# Side-chain swaps in a nanobody against an ArsR/SmtB regulator

The target was a bacterial metalloregulator, a transcription factor of the ArsR/SmtB family.

Target sequence: MENVLKLMKALSDETKLRIMFLLLEEELCVCELESVLGMEQSRISHALRVLRESGLISERRQAKWMFYKAADLPLALKAYLTEEAETDPRSKGDRIAASELLSSDKPRSKRCPLRDKD

Starting nanobody, numbered sequentially along the chain: QVKLQQSGGGLVQPGGSLRLSCAASESISNAYRMGWYRQAPGNQRELVATITSSGRILYADSVKGRFTISRDNAKNTVYLQMNNLEPGDTAVYYCNLLVREGGINLRPYWGQGTQVTVSS

Backbone model:
Amino acid sequence: MENVLKLMKALSDETKLRIMFLLLEEELCVCELESVLGMEQSRISHALRVLRESGLISERRQAKWMFYKAADLPLALKAYLTEEAETDPRSKGDRIAASELLSSDKPRSKRCPLRDKD
Amino acid sequence: QVKLQQSGGGLVQPGGSLRLSCAASESISNAYRMGWYRQAPGNQRELVATITSSGRILYADSVKGRFTISRDNAKNTVYLQMNNLEPGDTAVYYCNLLVREGGINLRPYWGQGTQVTVSS
Repeated sequence: MENVLKLMKALSDETKLRIMFLLLEEELCVCELESVLGMEQSRISHALRVLRESGLISERRQAKWMFYKAADLPLALKAYLTEEAETDPRSKGDRIAASELLSSDKPRSKRCPLRDKD
Repeated sequence: QVKLQQSGGGLVQPGGSLRLSCAASESISNAYRMGWYRQAPGNQRELVATITSSGRILYADSVKGRFTISRDNAKNTVYLQMNNLEPGDTAVYYCNLLVREGGINLRPYWGQGTQVTVSS
């Protein structure tokens, strides 16, 4: 019960839901999440820490960058969240912005400053 | 280097249909993302439709229900079926292939552009 409660509490937050919906489709760094969501780095980093500790996302280090994506979720949960992400207007706007950002001519290494692990 | 060759544009009346094609010079099976963007004169390029390697699809609101993106991995080709065209759909359409370049970078490849003109 404790793990399910943690997960549900994390998802009952709009910022964390927006991040979760993006990470179901994309593997993103903090700076890309800042750009898409229009939020401060510290707020995004805190939200990512909570999502990671709740088991909803995983992180991967590549050189000096940290990348985040959805964890291996139970099939029913992943399917539900994916459907909500596809039908929600706010999520659609966020996903369009992310797709446009990732397709830009500026490389990620120039777009995202080098960082130590949070 | 991946090269993208587009075809299928042209002049069409409102309500008409066109099918755009974009053939890649290399396999698209492992592309990070593929899609179609468009740019009308005086505007910024905008997303029309994208499809991921896993088959997840995203449409701009302005084209939802009228346009369909698809791909054929065997032919290394992505398609855009455009139905019930409106004058507001007039633009140059660009196909896009987003590929992992190594390290953290993704590299976009763009087709040459295909003019679509919808006029009465």

All structures and binding outcomes described here were computed, and none was measured.

## The CDR2 edge and the CDR3 loop

The first step put glutamine in place of binder Tyr59, a CDR2 residue that only grazed target Lys92 and Ile96. Predicted binding was essentially unchanged, and the starting nanobody remained the template, the best design so far. Gln59 hydrogen-bonded to target Lys92 through its backbone, suggesting that the side chain mattered little.

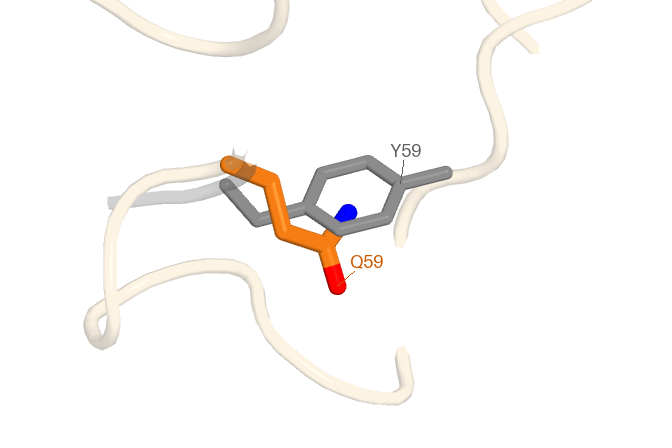
Glutamine (orange) in place of binder Tyr59 (gray), with no target residue near enough to appear in the blue used for the target in close-ups. These views use one predicted model apiece and draw its polar contacts as dashes; a bond that most other predictions lack is treated as absent in the text.

The next step combined serine in place of binder Thr52, which brushed target Glu25, with histidine in place of Leu98, which rested on target Leu102. The variant came out far behind in the prediction. No reliable bound arrangement emerged, so contacts could not show which swap was responsible.

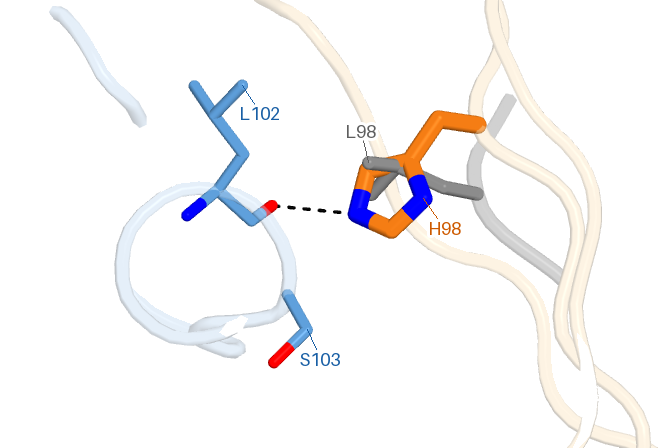
Histidine in place of binder Leu98, with target Leu102 and Ser103.

Serine was then tried in place of binder Gly103, a CDR3 residue at the fringe of target Gln62. Computed binding went up, and this design became the template. The serine packed against Gln62, probably adding surface that glycine lacked, although binder Ile104 and Leu106 stopped packing against target Arg108.

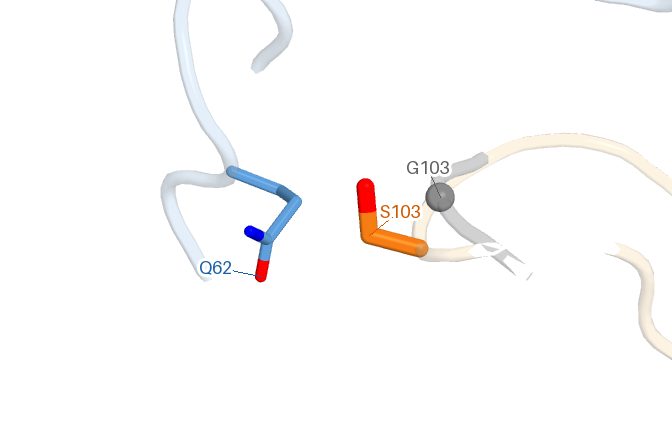
Serine in place of binder Gly103, with target Gln62.

## The acidic patch and the helix around target Ile96

Leucine was introduced in place of both binder Arg33 and binder Ser103. The arginine had formed a salt bridge with target Glu26 and touched target Ser99, while the serine had leaned on target Gln62. Predicted binding was greatly reduced, and the complex could not be modelled with confidence. Losing the charge pair was a plausible cause, but the swaps were not separated.

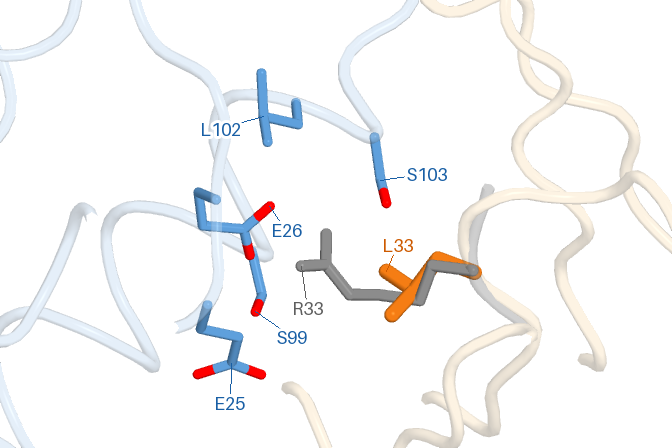
Leucine in place of binder Arg33, overlaid on the earlier design's pose, with target Glu25, Glu26 and Ser99.

Glycine in place of binder Tyr32 came together with phenylalanine in place of Leu58. Tyr32 had hydrogen-bonded to target Glu26 and the Glu27 backbone and touched Leu102; Leu58 had lain against target Lys92, Arg95 and Ile96. The pair was predicted to bind much worse. Phe58 kept the same partners, whereas Gly32 made no lasting contact. Removal of the tyrosine may have been costly, though the bulkier ring at 58 could also have contributed.

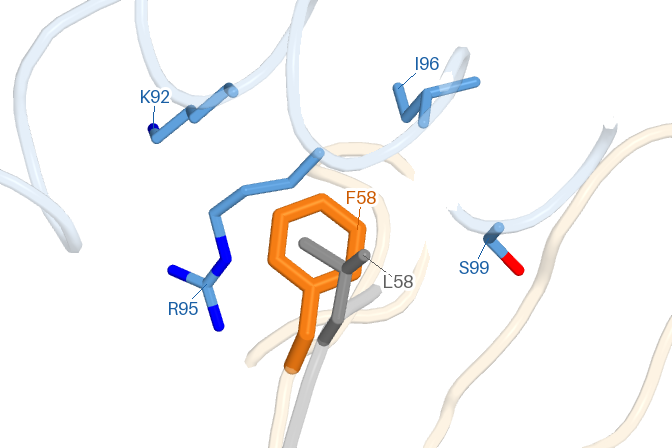
Phenylalanine in place of binder Leu58, with target Lys92, Arg95 and Ile96.

A single swap followed, tyrosine in place of binder Leu58, at the same contact with target Lys92, Arg95 and Ile96. Computed binding fell sharply. Tyr58 merely skimmed Ile96, and binder Leu47 lost its hold on target Glu100. The large, flat ring apparently fitted this helix surface less well than leucine.

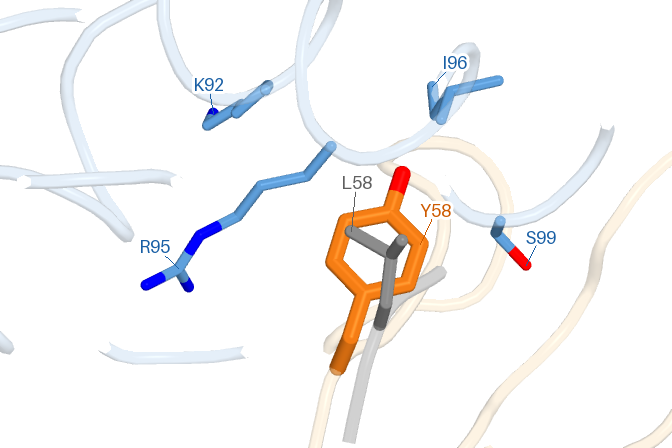
Tyrosine in place of binder Leu58, with target Lys92, Arg95 and Ile96.

## The aromatic strand surface

Glutamine was placed at binder position 104 in place of isoleucine, which had packed against target Gln62, Trp65, Phe67 and Ser109. The design came out behind in the prediction. Gln104 retained both aromatic partners and a backbone hydrogen bond to target Arg108, but lost the packing with Gln62 and Ser109. A polar amide probably covered this largely nonpolar patch less well than a branched hydrocarbon.

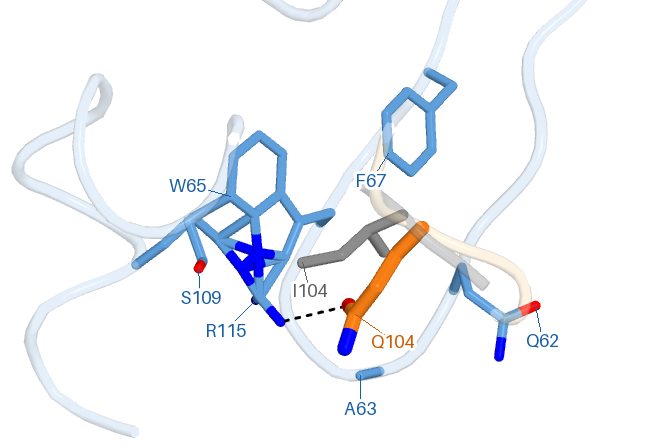
Glutamine in place of binder Ile104, with target Gln62, Trp65, Phe67 and Ser109.

## Around target Leu24 to Glu27

This step put lysine in place of binder Arg33, the partner of target Glu26, and methionine in place of binder Arg56. On the target, Arg56 had bonded to the Leu24 backbone, touched Glu25 and paired with Glu86, while lying near the like charge of Arg95. Predicted binding improved, and both swaps entered the template. Lys33 formed salt bridges with target Glu25 and Glu26 and a hydrogen bond to Ser99. Met56 settled against target Leu24, Glu25 and Thr82, and the binder Ile57 backbone gained a bond to target Arg95. Broader charge pairing, new packing and relief of repulsion may all have helped; neither swap could be credited alone.

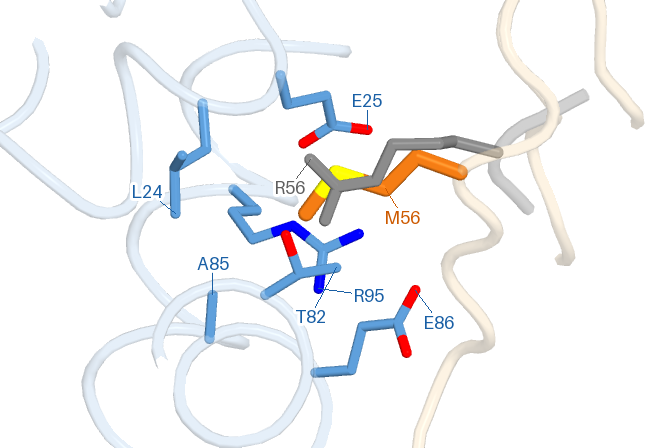
Methionine in place of binder Arg56, with target Leu24, Glu25, Thr82, Glu86 and Arg95.

Leucine was next tested in place of binder Lys33, which bridged target Glu25 and Glu26. The result was predicted to bind far worse. Leu33 touched only target Ser99, and neighbouring binder Tyr32 lost its bond to target Glu26 and its packing with Leu102. This isolated swap suggested that the acidic patch needed a positive partner.

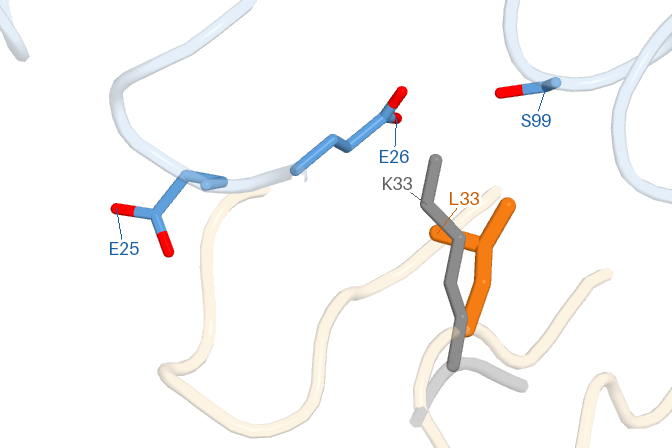
Leucine in place of binder Lys33, with target Glu25, Glu26 and Ser99.

Phenylalanine in place of binder Tyr32, which hydrogen-bonded to target Glu26 and the Glu27 backbone, was paired with leucine in place of binder Pro108, which rested on target Ser103. Computed binding dropped steeply. Leu108 kept the proline's contact, while Phe32 touched both glutamates without bonding to either. The missing hydroxyl was a likely contributor, although its effect was not isolated.

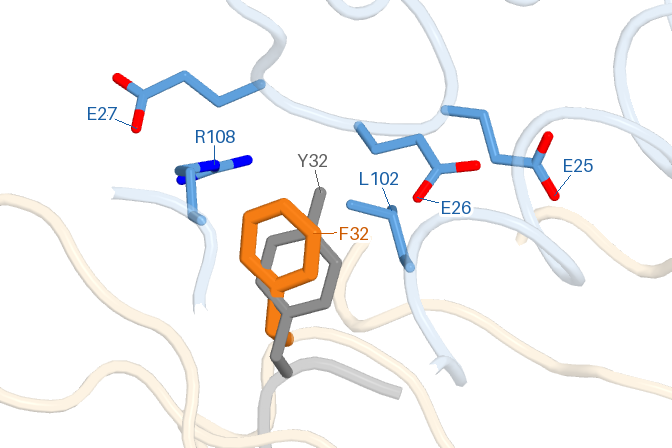
Phenylalanine in place of binder Tyr32, with target Glu26, Glu27 and Leu102.

## Packing along CDR3 and CDR2

Threonine in place of binder Leu98 was combined with glutamate in place of Ile104. The leucine had covered target Leu102 and Ser103, and the isoleucine target Gln62, Trp65, Phe67 and Ser109. This variant fell far behind the template in the prediction. Thr98 hardly reached its partners, and Glu104 packed only against the two aromatic rings. Both swaps removed nonpolar surface, and either could have caused the loss.

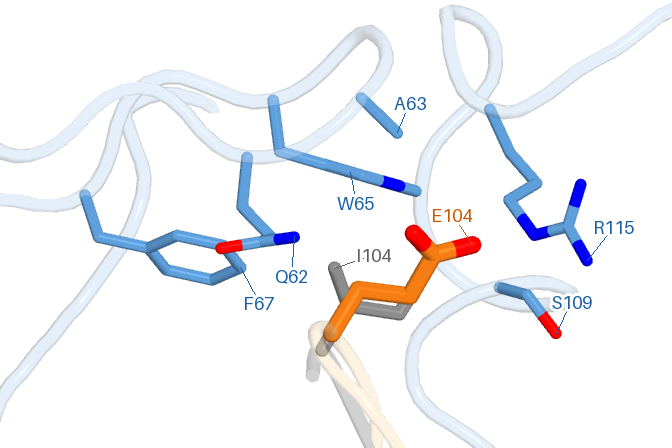
Glutamate in place of binder Ile104, with target Gln62, Trp65, Phe67 and Ser109.

Another step used isoleucine in place of binder Leu98 and methionine in place of Leu106. Both leucines had touched target Leu102, with Leu98 also reaching target Ser103. Predicted binding was reduced. Ile98 kept both partners, but Met106 made only glancing contact with target Leu102 and Arg108. Looser packing at 106 or altered branching at 98 may have been responsible.

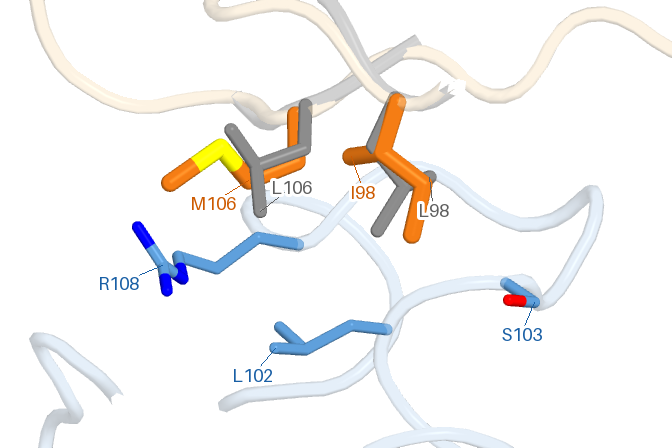
Isoleucine and methionine in place of binder Leu98 and Leu106, with target Leu102, Ser103 and Arg108.

Valine was tried in place of binder Leu58, which now lay against target Arg95 and Ile96. Computed binding went down by a wide margin. Val58 reached only Ile96, so it was probably too short. Together with the tyrosine result, this pointed to a site selective for size and shape.

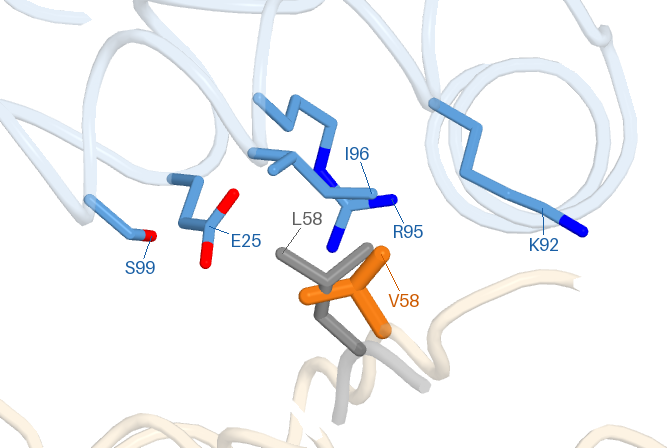
Valine in place of binder Leu58, with target Arg95 and Ile96.

Arginine was put in place of binder Ser103, which touched target Gln62 and bonded through its backbone to target Arg60. Predicted binding stayed about level, and the template kept serine. The arginine preserved both contacts and added a hydrogen bond to Gln62, which apparently brought no net benefit.

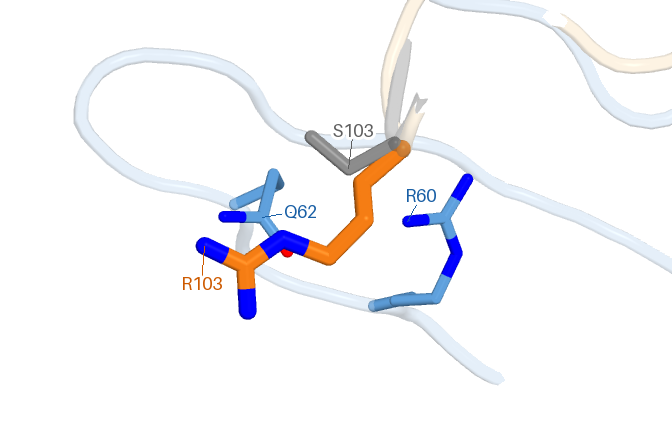
Arginine in place of binder Ser103, with target Arg60 and Gln62.

Serine in place of binder Thr52, by now packed against target Glu25, was joined by valine in place of binder Pro108, which touched target Ser103. The pair came out ahead in the prediction and was carried forward. Both new residues kept the old partners. Elsewhere, the binder Ile57 backbone gained a bond to target Glu86, while some packing against target Glu25 and Ser103 disappeared. The contacts did not clearly explain the gain or assign it to either swap.

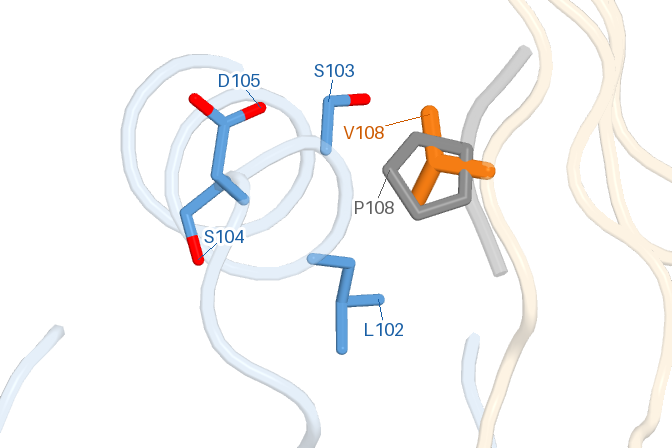
Valine in place of binder Pro108, with target Leu102, Ser103, Ser104 and Asp105.

Tyrosine in place of binder Ser54, which grazed target Leu24 and Glu25, accompanied arginine in place of binder Ile104, which packed against target Gln62, Trp65, Phe67 and Arg108. A large reduction in predicted binding followed. Tyr54 remained peripheral. Arg104 kept contact with Gln62 and found a salt bridge with target Asp116, but left both aromatic rings. That loss fitted a preference for a nonpolar residue at 104, though Tyr54 could not be excluded as a cause.

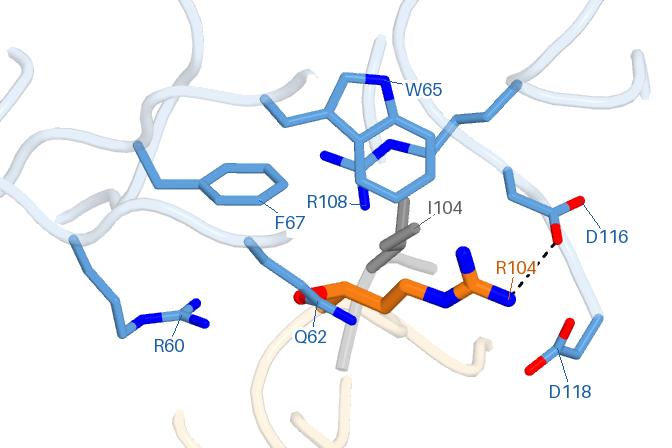
Arginine in place of binder Ile104, with target Gln62, Trp65, Phe67 and Asp116.

## CDR2 against the target helices

Serine in place of binder Met56 was tested with tyrosine in place of binder Ser103. The methionine had covered target Leu24, Glu25 and Thr82, and Ser103 had engaged target Arg60 and Gln62. The design was predicted to bind much worse. Ser56 offered only a hydrogen bond to Glu25, while Tyr103 kept its partners but lost the hydrogen bond to Gln62. Lost methionine packing was a reasonable explanation, but the tyrosine may have shared the cost.

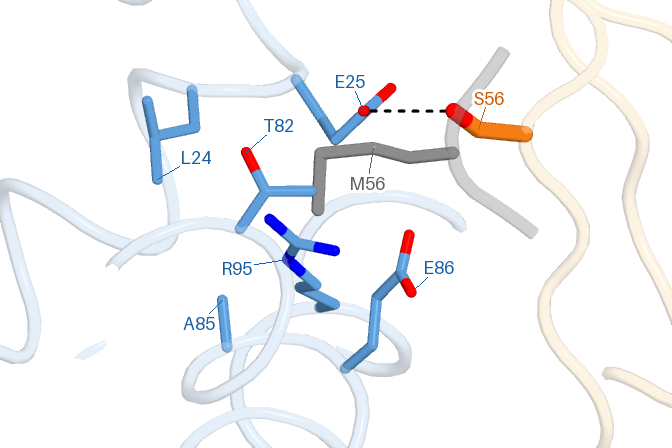
Serine in place of binder Met56, with target Leu24, Glu25 and Thr82.

Tyrosine in place of binder Ile57 came with lysine in place of Leu58. The Ile57 backbone had bonded to target Glu86 and Arg95, and Leu58 had rested on target Arg95 and Ile96. Computed binding declined heavily. Tyr57 lost both backbone bonds. Lys58 kept the packing and gained a salt bridge to target Glu25 and a bond to target Ser99, but brought positive charge close to Arg95. Repulsion, the lost bonds or both may have outweighed those additions.

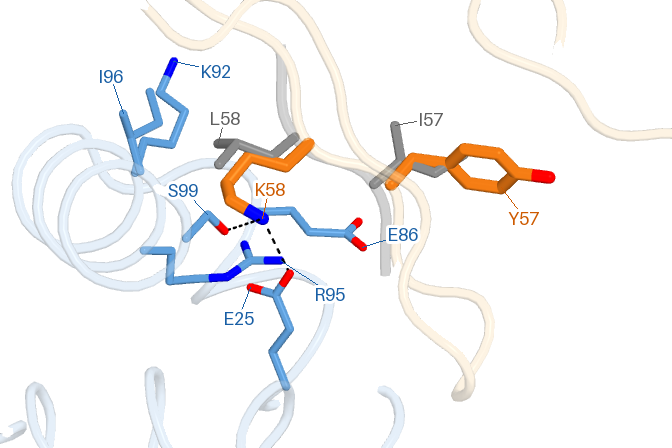
Lysine and tyrosine in place of binder Leu58 and Ile57, with target Glu25, Glu86, Arg95, Ile96 and Ser99.

Histidine in place of binder Leu58, the partner of target Arg95 and Ile96, was combined with arginine in place of binder Ser103, the partner of target Arg60 and Gln62. The prediction put this variant far behind. His58 hydrogen-bonded to Arg95 but gave up the leucine's packing, while Arg103 kept both partners without the bond to Gln62. Since that arginine alone had been neutral on an earlier template, histidine was the likelier cause.

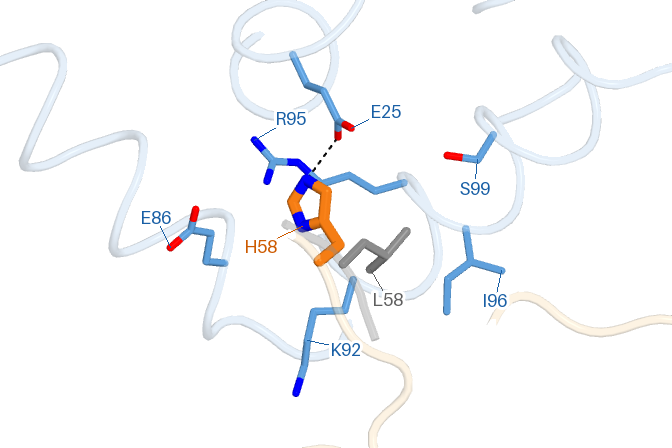
Histidine in place of binder Leu58, with target Arg95 and Ile96.

## The whole interface

The best design was predicted to bind far better than the starting nanobody. It carried lysine in place of Arg33, serine in place of Thr52, methionine in place of Arg56, serine in place of Gly103 and valine in place of Pro108, and its interface was modelled with confidence.

Final sequence: QVKLQQSGGGLVQPGGSLRLSCAASESISNAYKMGWYRQAPGNQRELVATISSSGMILYADSVKGRFTISRDNAKNTVYLQMNNLEPGDTAVYYCNLLVREGSINLRVYWGQGTQVTVSS

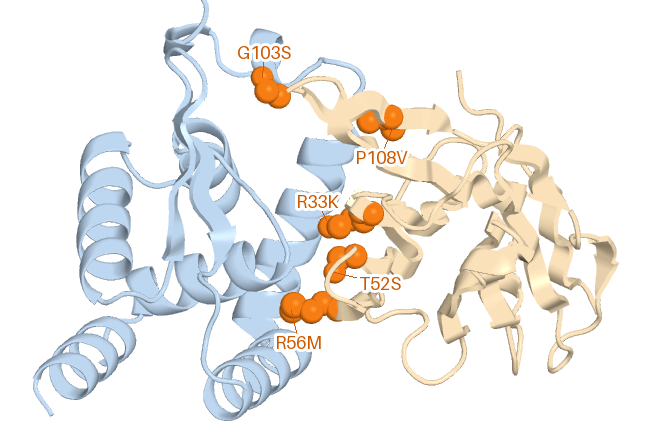
The final complex, with the target in pale blue, the binder in pale orange and side chains that differ from the start as orange spheres.

At the target's acidic Glu25 to Glu27 stretch, the predictions favored a positive side chain at binder position 33, lysine in the best design, beside a hydrogen-bonding tyrosine at 32. They favored binder Leu58 against target Arg95 and Ile96, and binder Ile104 over target Trp65 and Phe67. At binder position 103, serine was preferred to glycine for reaching target Gln62, with arginine about equal. Support for binder Tyr32, for Met56 against target Leu24 and Thr82, and for binder Leu98 and Leu106 around target Leu102 came only from paired swaps, as did that for binder Ser52 and Val108.

The predictions disfavored removing the charge at binder position 33, placing shorter, aromatic or charged residues at 58, and making 104 polar. Overall, they favored charge pairing at the acidic patch with closely fitted aliphatic side chains elsewhere, and designs that traded such packing for a new hydrogen bond or salt bridge came out behind.